Mutating a minibinder against a Luteibacter phage tail protein

The starting design is a 78-residue minibinder that lays three helices against a phage tail protein from Luteibacter, possibly a single domain of it. The structures and the effects of mutations described here come from computation, not experiment.

Target sequence: MPLLTKDQILSADRKKSKDVKVPEWGGSVRLQELSASDRDLWESEQITVSPDGSGAKFNPKHARARLIVRSLVDENGRRLFSDDEVAAVGSLSASTAQKLFNEARKLNAISNEDIKELEGNSDAGPSDGDSSTSASASA

Starting design: SAKREMLDRIDETFDRIFAAARIAGGSPEAQAELSKLFSLLLHFRFDVAQLNGEPSEEDERDLDRLQRYLERIERALN

Here is the predicted structure of the unmutated complex.
Amino acid sequence: MPLLTKDQILSADRKKSKDVKVPEWGGSVRLQELSASDRDLWESEQITVSPDGSGAKFNPKHARARLIVRSLVDENGRRLFSDDEVAAVGSLSASTAQKLFNEARKLNAISNEDIKELEGNSDAGPSDGDSSTSASASA
Amino acid sequence: SAKREMLDRIDETFDRIFAAARIAGGSPEAQAELSKLFSLLLHFRFDVAQLNGEPSEEDERDLDRLQRYLERIERALN
């Protein structure tokens, strides 16, 4: 099977999208799957580095607004909002923002089924070898 | 509440992921595993935070899976 060229990869790539009805606004919006780099950025933004440099901690401040800003697109797949407009999107109704956030997360295909995959990937022998005979066999 | 306790456990687990990432240094394999675990735990936390009631037994088992996977990474780093 021949390898794809650079141009074939870039032209073949498709981001998923979904139209979501927002009757409280009198219309619909389009959400689009994040690019790989935007997903990495959004996830990294949930980390706050301590001022003294001693470590990092989880801080999801503005997480909903940042995801929505990067997910809302026009009919041509071009973003409606820039990263500078997080505050404007953060001022939206909390219930509507939550709906759009949940739909955007679903679009990026992250699920509890992937957590169960960790059990399949953790087939290294348990610390107790006797009761692990079937686990070893299933690895 | 059980929900609040689970969120606290998730937040402690994030701290352990960050500590493991510092220990892993430039190990590409360990950093890739920690990055995957971070992403899964992050989205699990949003699911738990949105619950109208108490976490289910499946939610408890999912957190246990995430924590056991982290423990495996931590052991490999020693």

On the binder's first helix, F14 and F18 cover a patch around target I47, A56 and F58. The second helix forms the center, where F46 rests against target W42, P60, A63 and F101, and H43 and D47 both engage target R105. L40 and the third helix meet target I115 and L118. Below, mutations are always in the binder, and target residues are marked as such.

If S35R+L66M is tested, it should come out ahead of the starting design. S35, on the second helix, has no steady partner, whereas arginine forms salt bridges with target D40 and E43 and a hydrogen bond to the backbone of that aspartate. M66 keeps the leucine's contact with target I115 and adds target L118. A long, positive side chain suits the acidic patch, but the pose also shifts, and neither mutation can take sole credit. This variant becomes the running best.

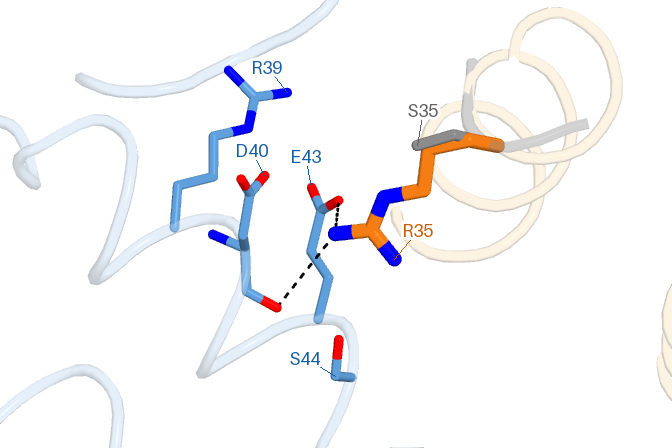
S35R near target D40, E43 and S44, with the old side chain gray, the new one orange and the target's residues blue. Each close-up shows one of several predicted models, with close polar atoms joined by dashes; a bond that most other predictions lack is treated as absent in the text.

Carrying L40I+R61M, the binder is probably a stronger binder than the running best. Isoleucine retains target I110 and L118 but gives up target D114 and I115, while position 61 has no steady contact before or after. Two salt bridges to target K116 disappear, as does its unfavorable closeness to binder R65. The contacts do not clearly explain the gain. Both mutations are carried forward.

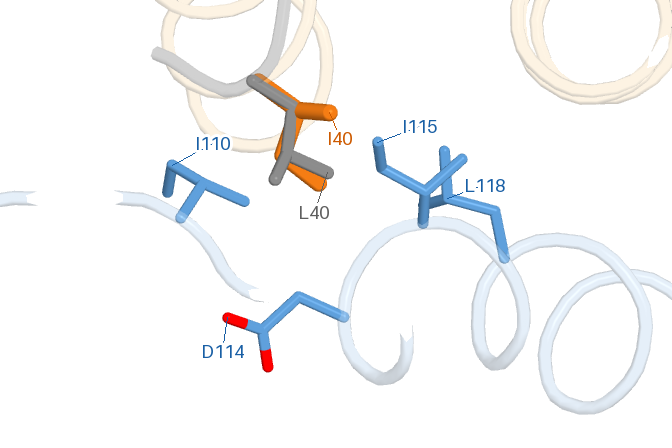
L40I with target I110, D114, I115 and L118.

Once D15S+K36L is made, the binder is predicted to grip more loosely than the running best. Both original residues only graze the target. Serine gains a hydrogen bond to the backbone of target A56 and leucine settles against target L118, but H43 loses target I110. New contacts do not guarantee improvement, and the pair is dropped.

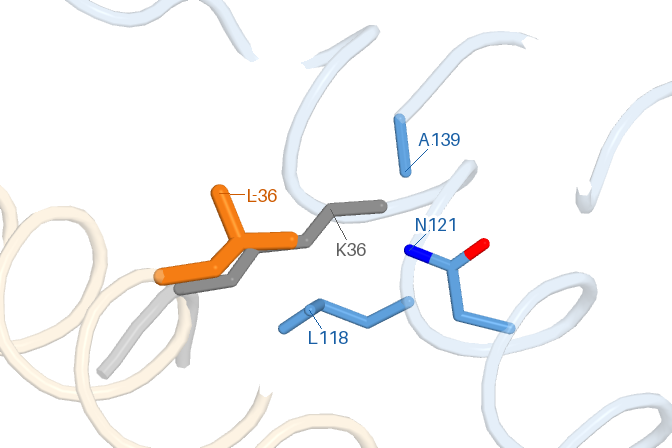
K36L beside target L118 and N121.

In the model, L37F+I40R renders the binder much less sticky toward the target. F37 remains as marginal to target L118 as the leucine was. R40 trades target I110 for target D114 without forming a salt bridge. A charge among these hydrophobic side chains is a plausible cost, though the bulkier F37 may contribute.

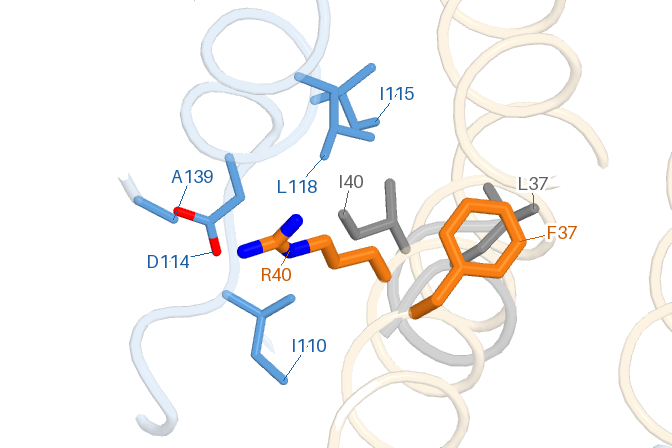
I40R and L37F near target I110, D114, I115 and L118.

K36L+D62I should come out behind the running best. L36 again meets target L118, and I62 lies against target I115 just as the aspartate did. Two setbacks now share K36L, which casts suspicion on it without isolating it.

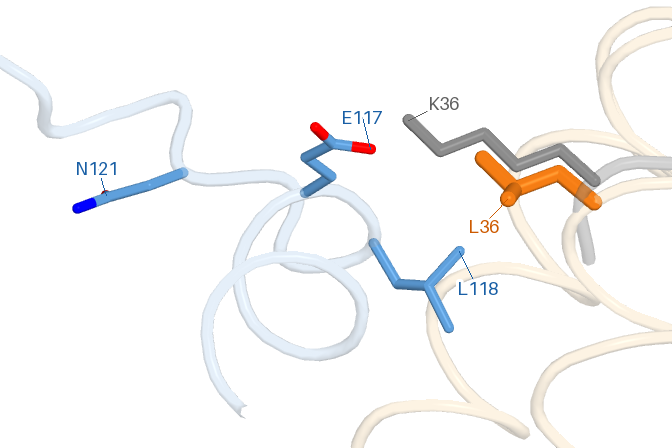
K36L with target E117, L118 and N121.

With H43L+D62H, the binder is probably far weaker than the running best. No reliable bound arrangement emerges, so the new contacts cannot be read. H43 had hydrogen bonded to target R39, E43 and R105, and D62 had touched target I115. Leucine's side chain cannot form hydrogen bonds, making it the likelier culprit.

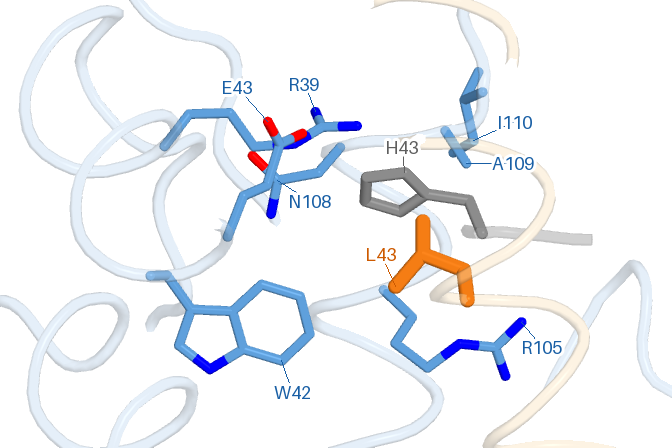
H43L among target R39, W42, E43, R105 and I110.

Once I40M+H43Q is made, the binder is expected to hold on far more loosely. Methionine keeps the isoleucine's partners and adds target D114. Glutamine preserves the bonds to target R105 but loses target R39, E43 and I110. Polarity alone seems insufficient here, perhaps because the histidine ring serves several partners at once.

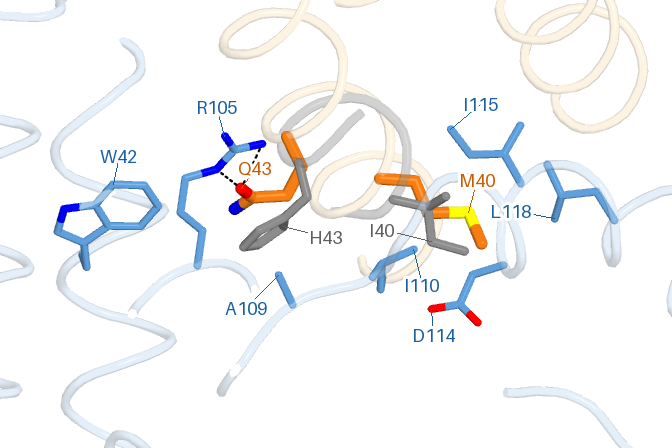
H43Q and I40M with target W42, R105, I110, D114 and L118.

I40L+R72N leaves the modelled binder less sticky. Restoring leucine exchanges target I110 for target D114 and I115, and the pose shifts. On the third helix, the shorter N72 loses the arginine's hydrogen bond to target S122. Either change could be responsible.

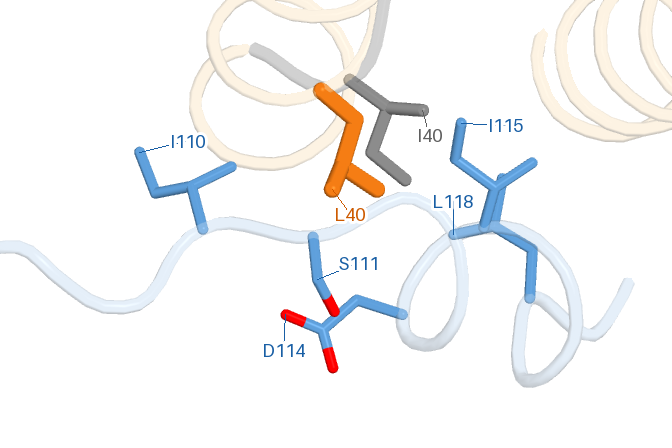
I40L beside target I110, D114, I115 and L118.

If R35N+E58S is tested, it should fall far behind the running best. Asparagine, short and neutral, loses everything the arginine had with target D40 and E43. S58 replaces a hydrogen bond to target N112 with one to the backbone of target T133. The missing salt bridges are the most evident cost.

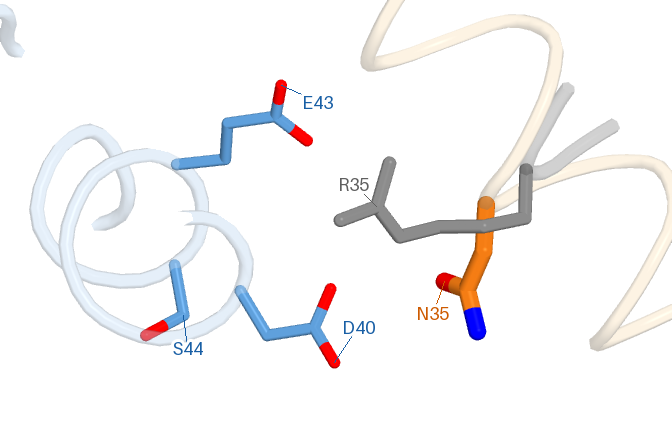
R35N facing target D40, E43 and S44.

Carrying F18V+F38Y, the design is probably a much weaker binder. Valine keeps target A56 and finds target V49 but loses target I47 and K57, and neighboring F14 moves from target F58 to target I47. Y38 retains its packing and adds a hydrogen bond to the backbone of target E43. The smaller side chain at 18 may cover the patch poorly, or the new hydroxyl may be costly to bury.

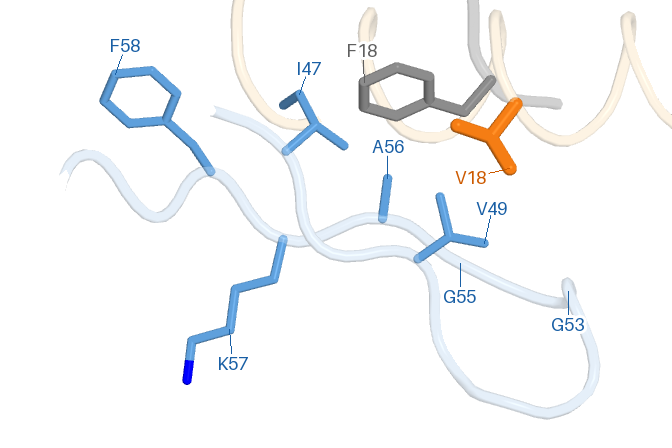
F18V near target I47, V49, A56 and K57.

Once F46Q+A76Q is made, the predicted grip is far looser. Q46 still touches target W42 and R105 but no longer reaches target A63 or F101, and H43 loses a hydrogen bond to target R105. A76 had only brushed target P126, and Q76 has no steady partner. A polar amide is likely a poor substitute for a ring in this largely hydrophobic pocket.

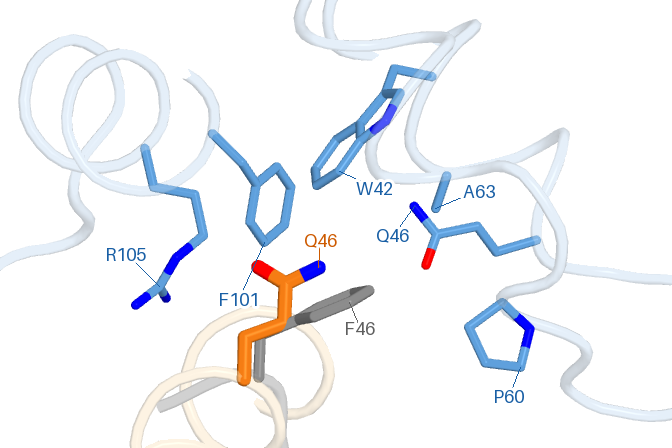
F46Q among target W42, A63, F101 and R105.

F14Y+E29Y is computed to make the binder much less sticky. Position 29 has no steady contact in either form. Y14 loses the phenylalanine's packing on target F58, and F18 loses target K57. The added hydroxyl may be unwelcome, although an indirect effect of Y29 cannot be excluded.

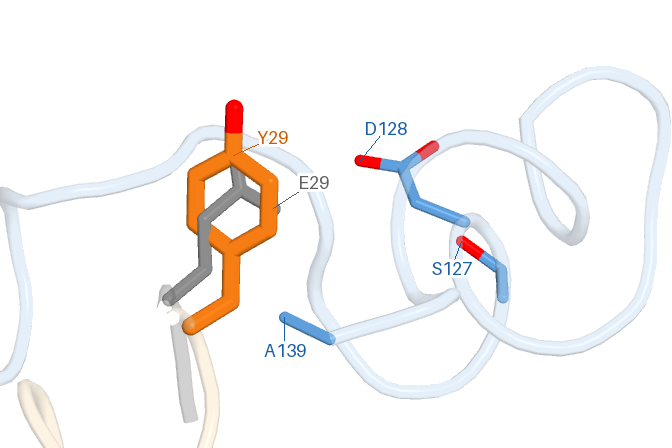
E29Y with target S127, D128 and A139.

R35N+A76Q should rank behind the running best. The salt bridges to target D40 and E43 vanish again, along with the faint contact at 76. Two setbacks with R35N support a role for the arginine. This one is milder than F46Q+A76Q, suggesting that A76Q alone does not explain that larger fall.

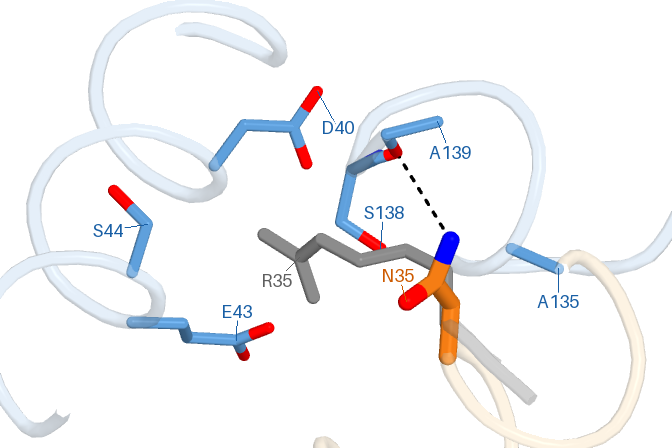
R35N beside target D40, E43 and S44.

With F18A+M66I, binding is probably weaker. Alanine only skims target G55 and A56, where the ring had covered target I47, A56 and K57. I66 touches target I115 instead of target L118, and the pose shifts. Alanine is smaller than valine, yet this setback is milder than F18V+F38Y, so size at 18 cannot be the whole explanation.

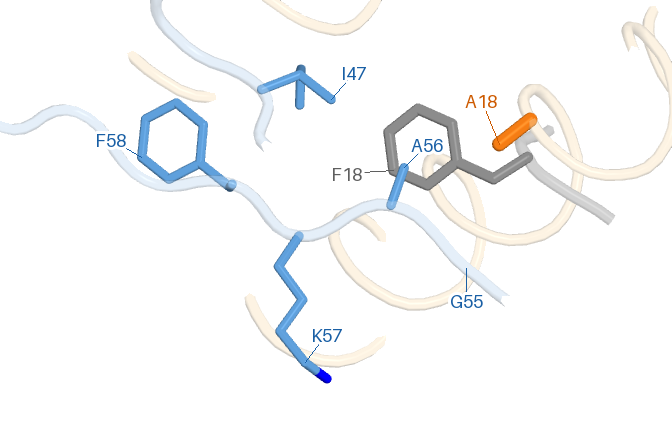
F18A near target I47, G55, A56 and K57.

Once D47I+E58Q is made, the binder is expected to grip far more loosely. Isoleucine cannot keep the salt bridge to target R105, and H43 also loses its hydrogen bonds to that arginine. Q58 gives up the bond to target N112. D47 plausibly holds the target's arginine in place for H43, though both mutations at 58 have also accompanied large losses.

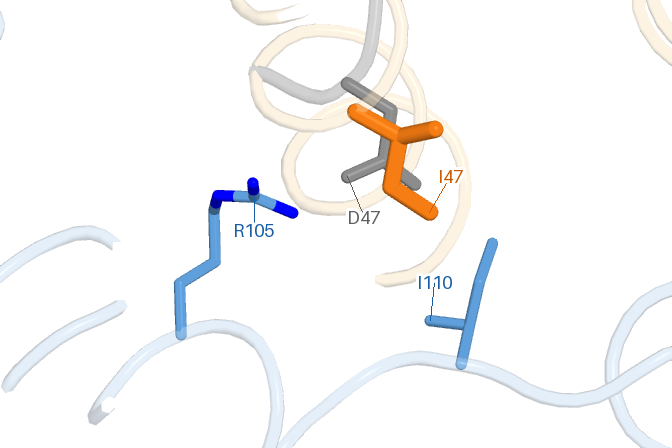
D47I with target R105 and I110.

In the model, F18M+D62Q renders the binder less sticky. Methionine retains only target A56 of the ring's three partners, while Q62 keeps the contact with target I115. All three replacements of F18 lose target I47, consistent with a preference for the broad aromatic ring.

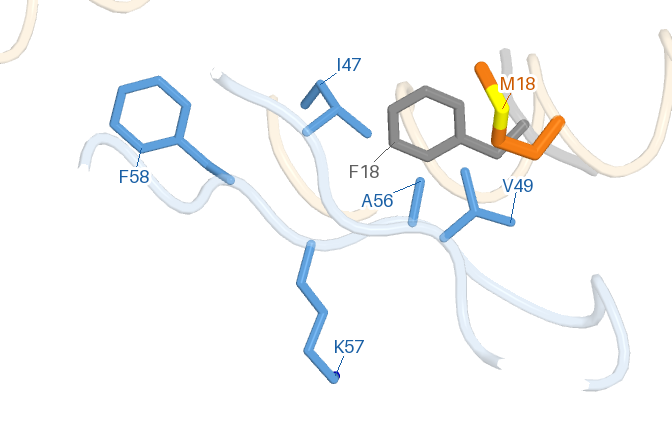
F18M near target I47, A56 and K57.

If D15R+I40M is tested, it should trail the running best. R15 makes no more of target A56 than the aspartate did. M40 adds target D114 and I115, but H43 loses target I110 and F14 loses target F58. The longer side chain at 40 may disturb its neighbors.

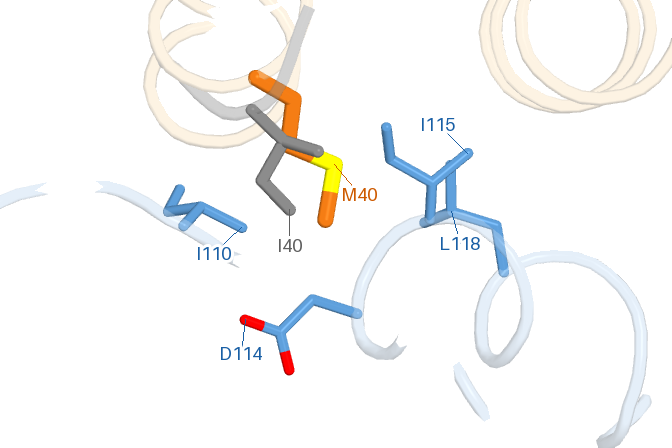
I40M with target I110, D114, I115 and L118.

Carrying D15S+L42V, the binder is probably stronger than the running best. Serine again bonds to the backbone of target A56. Valine keeps target E43 and Q46 but releases target F58. Meanwhile F14 gains target I47, F18 exchanges target K57 for target V49, and R22 bonds to the backbone of target G53, although H43 loses a hydrogen bond to target R105. The smaller residues may let the first helix settle more closely. D15S fared differently with K36L, so the credit belongs to the pair, which is kept.

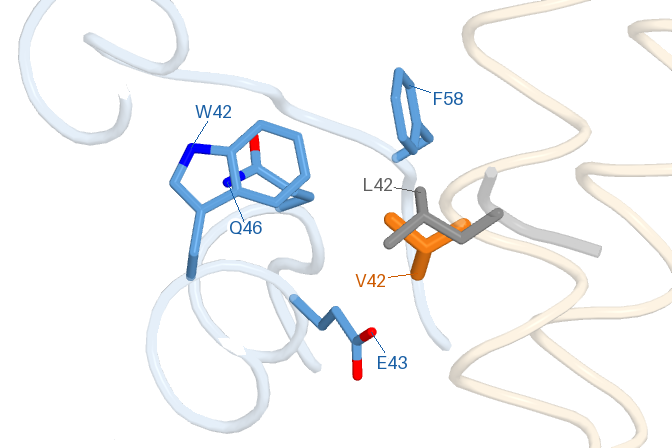
L42V among target W42, E43, Q46 and F58.

This variant is the best overall, combining D15S+S35R+L40I+L42V+R61M+L66M. It has a confidently modelled interface and is predicted to bind far better than the starting design.

Final design: SAKREMLDRIDETFSRIFAAARIAGGSPEAQAELRKLFSILVHFRFDVAQLNGEPSEEDEMDLDRMQRYLERIERALN

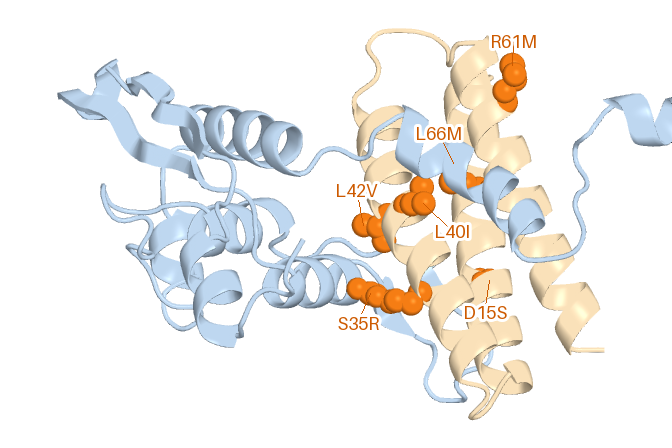
The final complex, with the target pale blue, the binder pale orange and the side chains that differ from the start as orange spheres.

Because mutations came in pairs, preferences at single positions remain inferences. At the center, the predictions favor phenylalanine at binder position 46 against target W42 and F101, histidine at 43 linking target R39, E43 and R105, and aspartate at 47 pairing with target R105. They favor arginine at 35 for target D40 and E43, and phenylalanines at 14, 18 and 38 around target I47 and F58. Compact residues appear to suit the remaining sites: serine at 15 with valine at 42, and isoleucine at 40 against target I110 and L118, with methionine at 66 also reaching that leucine. The predictions argue against removing the central polar contacts, shrinking the rings or adding hydroxyls to them, placing a charged or longer side chain at 40, and replacing K36 with leucine merely to gain a contact.